The target is an OmpR/PhoB-type domain-containing protein from Bacteroidota, possibly a single domain of it.

Target sequence: MKAVANKITTKKKYMTIKLKLPLHKFNAFNTAVLQYIPSFLNSNRIDIRDLPEDSRERLSRRVLLSLVEGLHLNLQKLQLKNSENISIKMSEAECIALFYLLRNIPIQAGDIFTYSIINQCIQDIHRLLIQPSYNQQASSIFKLLN

Starting minibinder sequence: SLLGRLFEQIRGQFTPEQQETLLELIREAQEEFGDERDQFYSFFNDLHDYLHEEEGMSPEEAKALVNQIHREFMRALEEERRRQ

Modelled complex:
């Protein structure tokens, strides 16, 4: 048995995160987000040029841009759906990118309806991201002790 | 509180039963969030749901009403600030 190597299989736990919105809320949300994404991408492309080529910050900004470009395409596709409810399905990385994007949307006067939806999405994402799967059982134990 | 001032401004537009519901939505927002800005957004999101789902307004009518309420409140706050 001296020729058989032990294979170490690393199981990676990938989460799919879903945000579900009724169509009328999704349309308001998506209109605002799609309007903002081009200026977000342009601003970050400019900022990257001033960073050292091999810096961690430049790399993480390129990853963020790639994720937001992917979100842009996904949201454009979802814009075409006509369902009672729309689910935005994302990886954890895409969800983090969406969180940063939403927090940077400038407030527009006179549209509290849209900004209340954006704020709810920010809060929902935040709650999902601070509860990692490996802490779920520990969280349940803490609730019992309270 | 900010939501308390909002309620006093708009309560006359609602029946006593509707006013009781608005107060409940305010209490829920204040229990969920410590920050008044988050409370404010949470209230308006829930108000839209109430108007559309419970009071039978279309989504567009409910949107127009919540935006009008907010716009009038912000105008009232601005006028109070200038008088000060």
């Amino acid at each position: 048995m001296k020729a058989v190597a032990n294979k170490i299989t690393t199981k990676k736990k990938y989460m799919t995160i879903k945000l579900k919105l009724p169509l009328h809320k999704f349309n308001a949300f998506n209109t605002a987000v799609l309007q903002y994404i081009p200026s977000f991408l342009n601003s970050n492309r400019i900022d990257i040029r001033d960073l050292p080529e091999d810096s961690r910050e430049r790399l993480s900004r390129r990853v963020l841009l790639s994720l937001v470009e992917g979100l842009h395409l996904n949201l454009q596709k979802l814009q075409l759906k006509n369902s009672e409810n729309i689910s935005i399905k994302m990886s954890e990385a895409e969800c983090i990118a969406l969180f940063y994007l939403l927090r940077n949307i400038p407030i527009q006067a006179g549209d509290i309806f849209t900004y209340s939806i954006i704020n709810q999405c920010i809060q929902d994402i935040h709650r999902l991201l601070i509860q990692p799967s490996y802490n779920q059982q520990a969280s349940s134990i803490f609730k019992l002790l309270n | 509180s900010l939501l308390g001032r909002l309620f006093e401004q708009i309560r006359g537009q609602f029946t006593p039963e509707q006013q009781e519901t608005l107060l409940e939505l305010i209490r829920e927002a204040q229990e969920e969030f410590g920050d008044e800005r988050d409370q404010f957004y949470s209230f308006f999101n829930d108000l839209h749901d109430y108007l559309h789902e419970e009071e039978g307004m279309s989504p567009e009518e409910a949107k127009a009403l919540v935006n009008q309420i907010h716009r009038e409140f912000m105008r009232a706050l601005e006028e109070e600030r200038r008088r000060q």

All structures and outcomes here are predictions from a structural model, and none has been verified by measurement.

Binder Lys63, in helix 4, rests against target Phe113. How does K63M compare with the template, the leading design at each step and for now the starting sequence?

Result: The variant scores far below the template and is dropped. The model cannot place it reliably on the target. Methionine is similarly long but uncharged, so lysine's positive charge may matter here, near target Asp111.

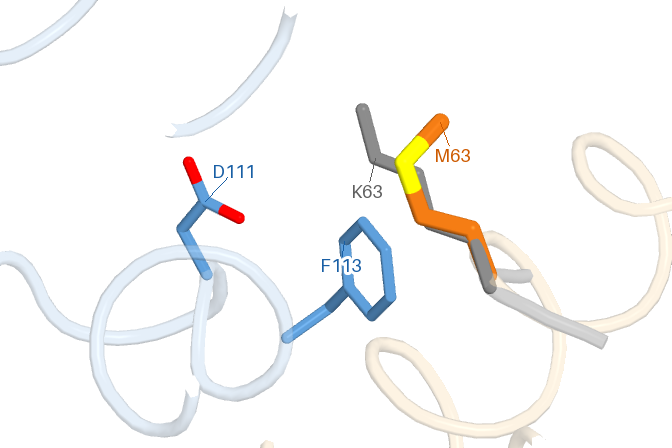
K63M beside target Asp111 and Phe113, with the old side chain in gray, the new one in orange and target residues in blue. Here and below, any dashes link polar atoms that lie close in one sampled model; only those that persist from model to model count as bonds in the text.

Binder Asp38, in helix 3, only grazes target Asn119 and Gln123. What does D38N do?

Result: This variant is predicted to bind better and becomes the template. Asn38 hydrogen-bonds to both Asn119 and Gln123. An amide can donate as well as accept hydrogen bonds, which probably suits these neutral amide partners better than a carboxylate does.

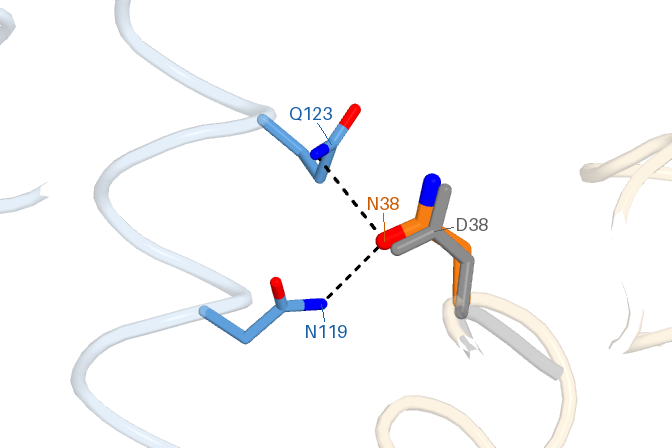
D38N with target Asn119 and Gln123.

What happens when binder Lys63, lying against target Phe113, becomes a shorter polar residue through K63N?

Result: The edit is computed to be highly unfavorable, so Lys63 stays. No dependable binding arrangement emerges. Asparagine and methionine both lack the positive charge, suggesting that neither polarity nor length alone replaces lysine.

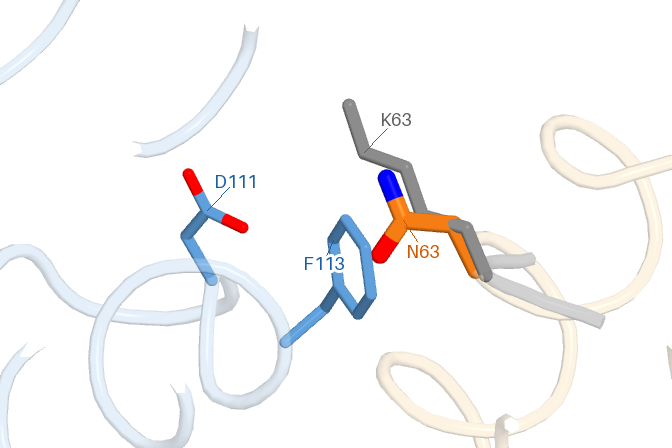
K63N with target Asp111 and Phe113.

Binder Tyr41, in helix 3, lies across target Ile112, Tyr115, Ser116 and Asn119. How does Y41A fare?

Result: The variant is predicted to bind worse and is set aside. Ala41 still meets Tyr115, Ser116 and Asn119 but no longer reaches Ile112. In this template, the ring's coverage of that hydrophobic side chain appears useful.

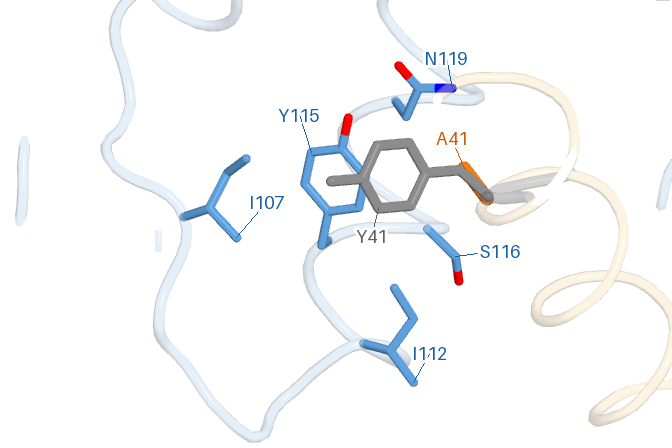
Y41A with target Ile107, Ile112, Tyr115, Ser116 and Asn119.

Binder Val66, in helix 4, makes glancing contact with target Ile112 and Phe113. What is the effect of V66I?

Result: It scores about level with the template, which keeps Val66. The slightly larger isoleucine sits more fully against both target residues, but the added contact brings no evident gain.

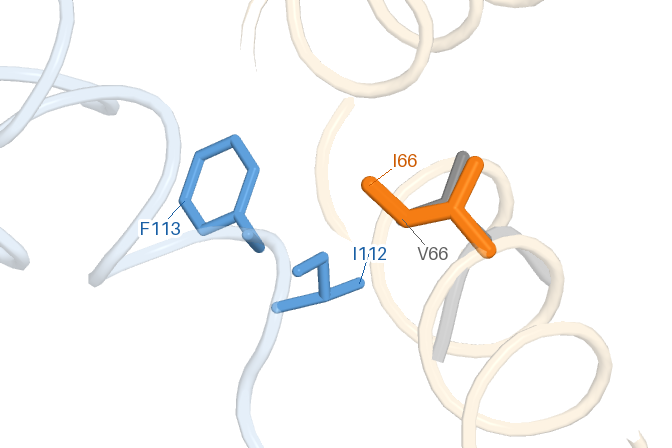
V66I with target Ile112 and Phe113.

Binder Ile10, in helix 1, has no lasting contact with the target. What follows from I10M?

Result: The edit is predicted to be harmless, with no benefit, and is not kept. Met10 also stays clear of the target, and the helix apparently accepts either hydrophobic residue.

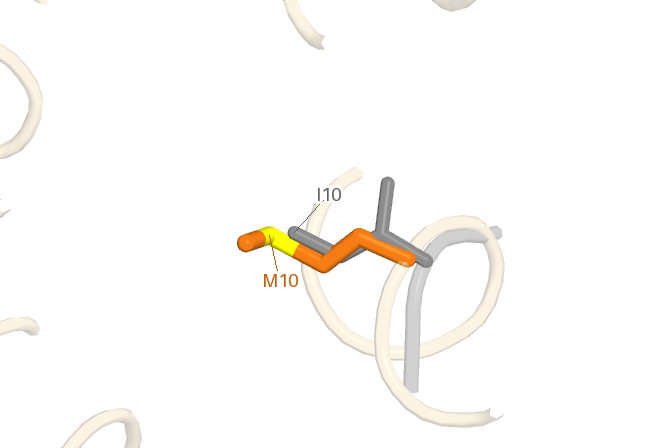
I10M, with no target residue near enough to draw.

Binder Arg11, also in helix 1, makes no consistent target contact. How does R11K compare?

Result: Predicted binding is essentially unchanged, and the template stands. Lys11 preserves the charge and likewise finds no partner on the target, which probably explains the indifference.

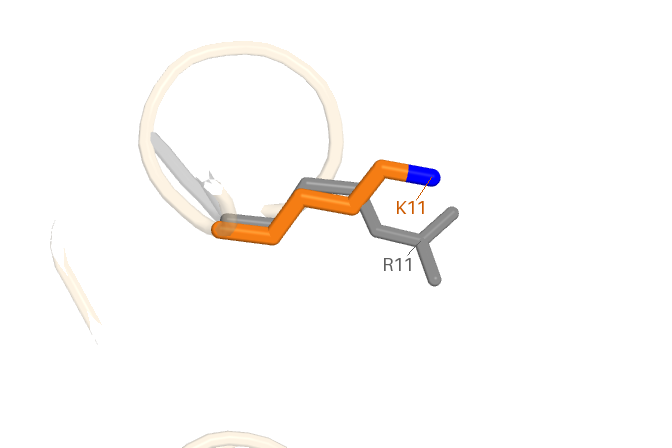
R11K, with no target residue within drawing range.

Binder Phe44, in helix 3, presses against target Ile112. What does F44D do?

Result: The variant is predicted to bind much worse and is discarded. Its position on the target becomes uncertain. Aspartate removes a large nonpolar surface and would put a charge beside isoleucine, likely at a steep cost in lost hydration.

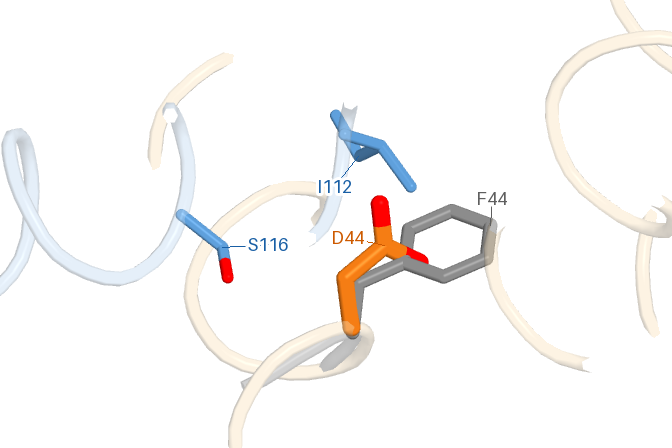
F44D overlaid on the template's pose, with target Ile112 and Ser116.

In binder helix 3, Arg37 brushes target Ile107 and Tyr115, and Asn45 hydrogen-bonds to target Lys25. In helix 4, Val66 grazes target Ile112 and Phe113. How do R37D, N45Y and V66I fare together?

Result: The variant scores far above the template and replaces it, carrying all three edits forward. Tyr45 keeps a hydrogen bond to Lys25 while lying against Lys25, Ser116, Ile117 and Gln120. Ile66 fits against Ile112 and Phe113, and Asp37 makes no lasting target contact. Tyrosine's broad ring and polar tip offer a plausible explanation, especially as V66I alone changed little, but neither N45Y nor R37D is tested separately.

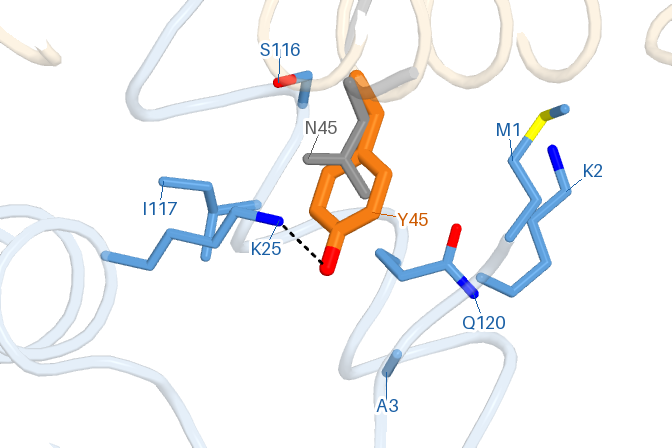
N45Y with target Met1, Lys2, Ala3, Lys25, Ser116, Ile117 and Gln120.

Along binder helix 3, Tyr41 covers target Ile112, Tyr115, Ser116 and Asn119, Tyr45 spans target Lys25, Ser116, Ile117 and Gln120, and His48 touches target Phe113. What comes of Y41H, Y45R and H48E?

Result: The combination is predicted to be very harmful and is rejected. The model finds no convincing complex. Arg45 would bring positive charge toward Lys25, Glu48 would set a charge beside Phe113, and His41 offers a smaller, more polar ring. Any of these could contribute.

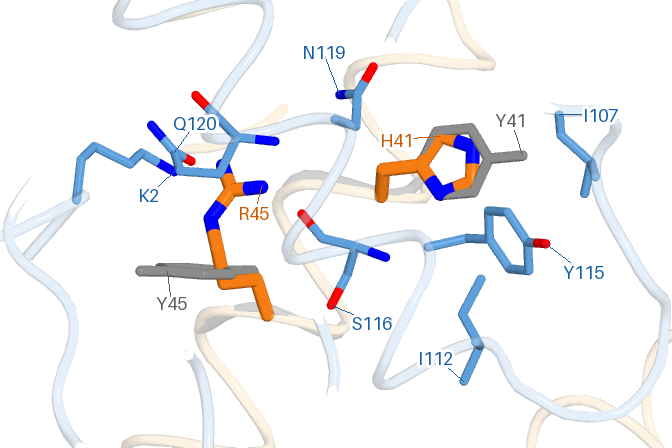
Y45R and Y41H overlaid on the template's pose, with target Lys2, Ile107, Ile112, Tyr115, Ser116, Asn119 and Gln120.

Binder Phe7 in helix 1 and Glu20 in helix 2 do not engage the target, while Tyr41 meets target Ile112, Tyr115, Ser116 and Asn119. What do F7W, E20R and Y41A do together?

Result: The variant scores roughly the same as the template and is not adopted. Trp7 and Arg20 remain off the interface, and Ala41 retains contact with Tyr115 and Asn119. Since Y41A was unfavorable earlier, its cost seems to depend on context. The improved template may tolerate the loss, or the accompanying edits may offset it.

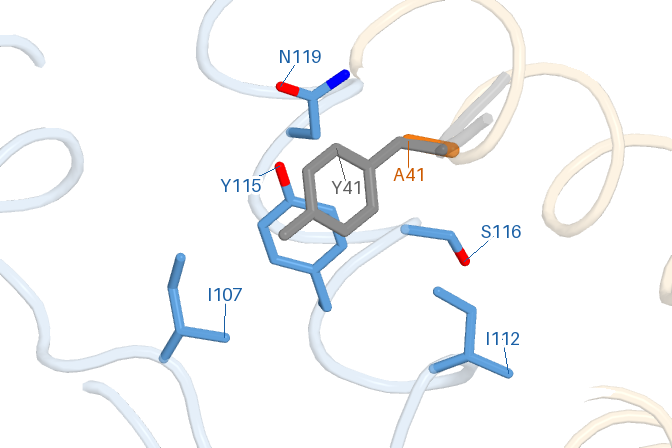
Y41A with target Ile107, Ile112, Tyr115, Ser116 and Asn119.

Binder Tyr45 hydrogen-bonds to target Lys25, and binder Asp49 forms a salt bridge with the same lysine. In helix 4, binder Asn67 touches target Asp111 and hydrogen-bonds to the backbone of Ile112 and Phe113. How do Y45F, D49N and N67D fare?

Result: This set is computed to be unfavorable, and the template is retained. Phe45 keeps the ring contacts and adds target Lys2, but loses the hydrogen bond. Asn49 holds Lys25 by a hydrogen bond in place of the salt bridge. Asp67 loses the backbone bonds and brings its negative charge close to Asp111. Elsewhere, binder Asp46 meets Lys2 and binder Lys63 forms a salt bridge with Asp111. The repulsion and lost polar bonds probably outweigh these additions, though no single edit can be blamed.

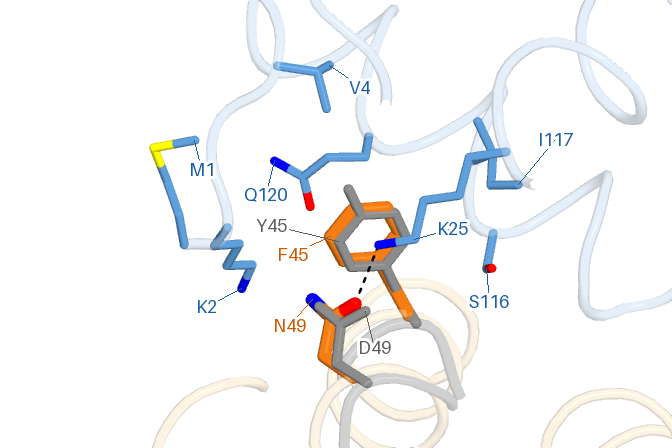
Y45F and D49N with target Met1, Lys2, Val4, Lys25, Ser116, Ile117 and Gln120.

Binder Phe44 sits within helix 3, against target Ile112. What is the effect of F44P?

Result: The variant falls far below the template in score and is not kept. Pro44 still touches Ile112, but binder Ile66 loses Ile112 and Phe113, and binder Tyr45 trades its side-chain hydrogen bond to Lys25 for one involving backbone. Proline probably distorts the helix. Like aspartate, it also lacks the aromatic bulk that may support neighboring contacts.

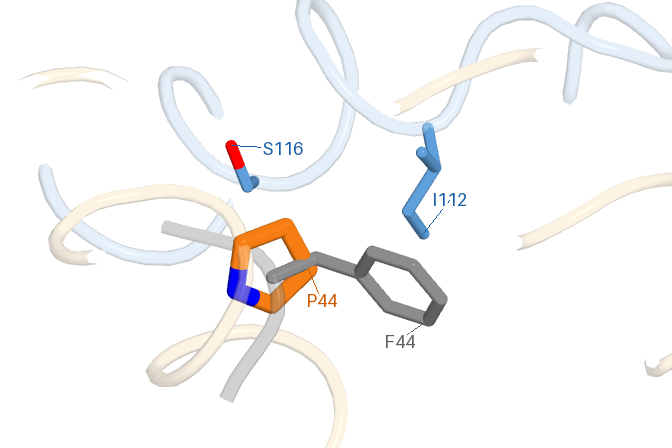
F44P with target Ile112 and Ser116.

Binder Tyr45 engages target Lys25, Ser116, Ile117 and Gln120, while binder Ile66 rests on target Ile112 and Phe113. Binder Asn67 bonds to the backbone of that pair and touches Asp111. What happens with Y45S, I66V and N67Y?

Result: Much worse binding is predicted, so the edits are dropped. The variant has no reliably modelled placement. Serine gives up the ring at 45, and tyrosine at 67 is probably too bulky to reproduce the amide's backbone bonds. Valine was tolerated at 66 earlier, making the other edits likelier causes.

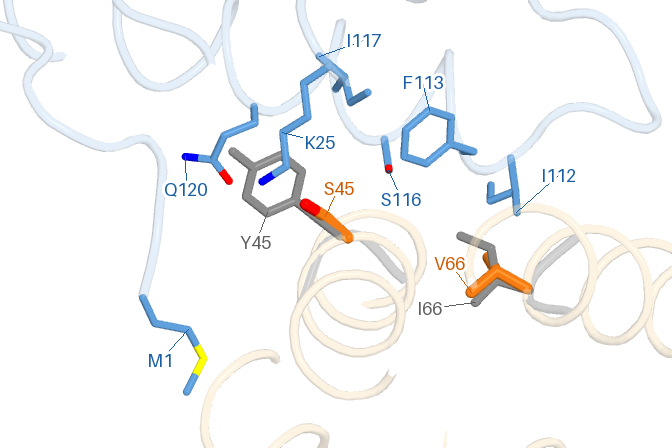
Y45S and I66V overlaid on the template's pose, with target Met1, Lys25, Ile112, Phe113, Ser116, Ile117 and Gln120.

Binder Glu32, in helix 2, forms a salt bridge with target Arg127. Binder Tyr41 covers target Ile112, Tyr115, Ser116 and Asn119, and binder Asn67 bonds to the backbone of target Ile112 and Phe113. How do E32D, Y41K and N67P compare?

Result: Together they are computed to be strongly unfavorable and go no further. The model cannot settle on a bound arrangement. Proline removes the amide at 67 and may bend helix 4, lysine puts a charge near Ile112, and aspartate shortens the reach toward Arg127. Their separate effects are unknown.

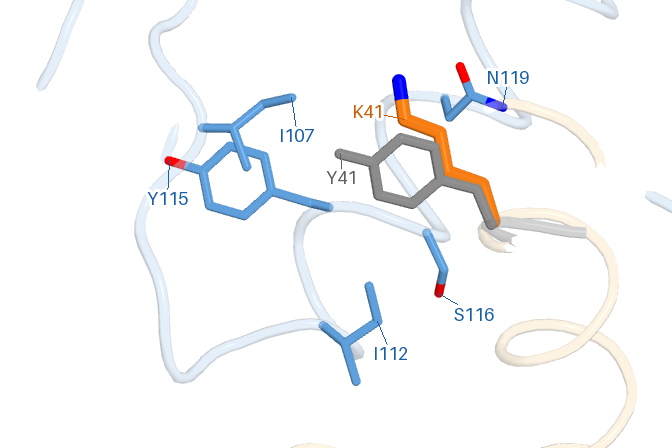
Y41K overlaid on the template's pose, with target Ile107, Ile112, Tyr115, Ser116 and Asn119.

Binder Glu32 pairs with target Arg127, binder Asp46 in helix 3 has no regular target partner, and binder Arg71 in helix 4 leans on target Gly110. What do E32A, D46Q and R71S do?

Result: The set is predicted to be harmless but no improvement, leaving the template in place. Ala32 and Ser71 lose their target contacts, Gln46 just reaches Gln120, and binder Asn67 no longer rests against Asp111. The lost interactions seem dispensable, perhaps because they lie at the rim, where water competes for charged groups.

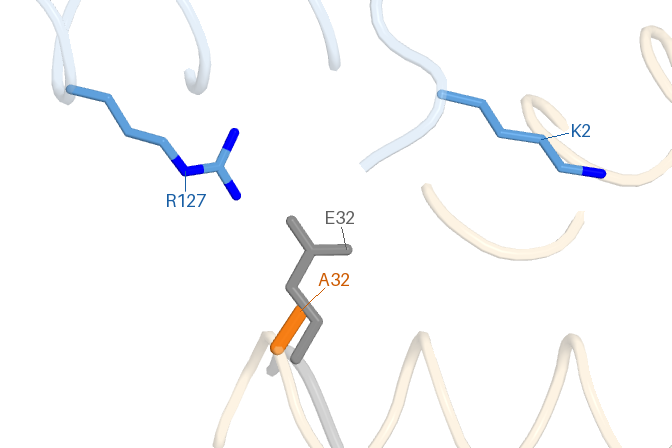
E32A with target Lys2 and Arg127.

Binder Asp46 neighbors Tyr45 but makes no persistent target contact. How does D46N fare?

Result: It scores on a par with the template and is not taken up. Asn46 also lacks a partner. The same substitution was predicted to help at 38, probably because target amides were within reach there.

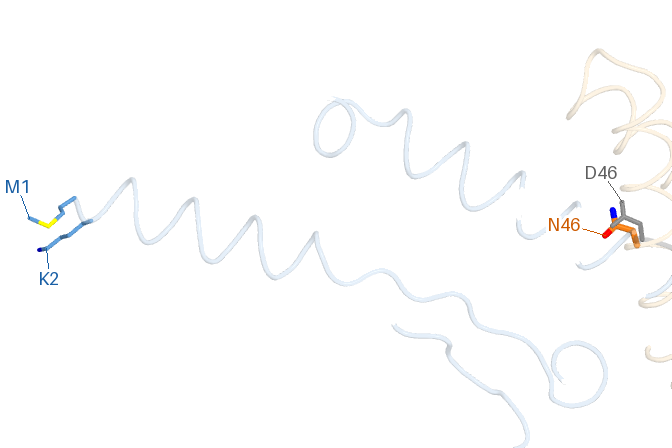
D46N with target Met1 and Lys2.

The best design overall combines D38N with R37D, N45Y and V66I. It scores far above the starting design, and its interface is predicted with confidence.

Final sequence: SLLGRLFEQIRGQFTPEQQETLLELIREAQEEFGDEDNQFYSFFYDLHDYLHEEEGMSPEEAKALINQIHREFMRALEEERRRQ

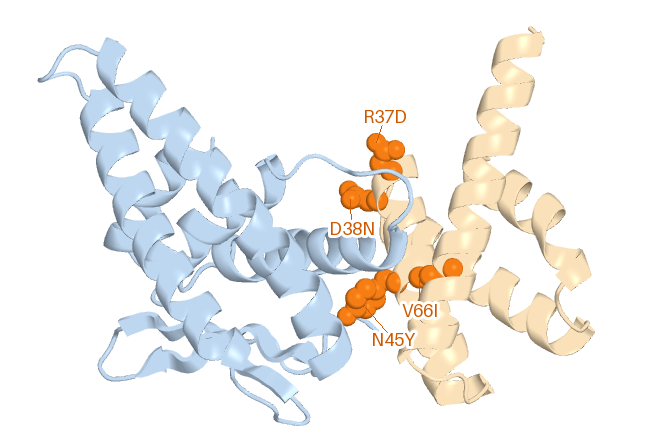
The final complex, with the target in pale blue, the binder in pale orange and side chains that differ from the start as orange spheres.

The predictions favor a binder whose helices 3 and 4 enclose target Ile112 and Phe113. Binder position 44 appears to need a large hydrophobic residue such as phenylalanine, and position 63 a lysine, plausibly for its charge near Asp111. His48 and His70 also line this patch, though neither is tested alone. Position 66 accepts valine or isoleucine. Tyrosine is the safer choice at 41, although alanine is tolerated in one combination.

Around that core, the predictions favor matched polar groups: Asn38 for target Asn119 and Gln123, Asn67 for the backbone of target Ile112 and Phe113, and Asp49 for target Lys25. Tyr45 supplies both a hydrogen bond to Lys25 and a ring against Ser116, Ile117 and Gln120. Of these choices, only Asn38 is supported by a single edit. The sampled positions in helix 1, along with 20, 32, 46 and 71, appear more forgiving.

The predictions argue against aspartate or proline at 44 and uncharged replacements at 63. With less certainty, because the edits come in groups, they also discourage new charges against Ile112 and Phe113, like charges facing Asp111 or Lys25, and any loss of the amide at 67.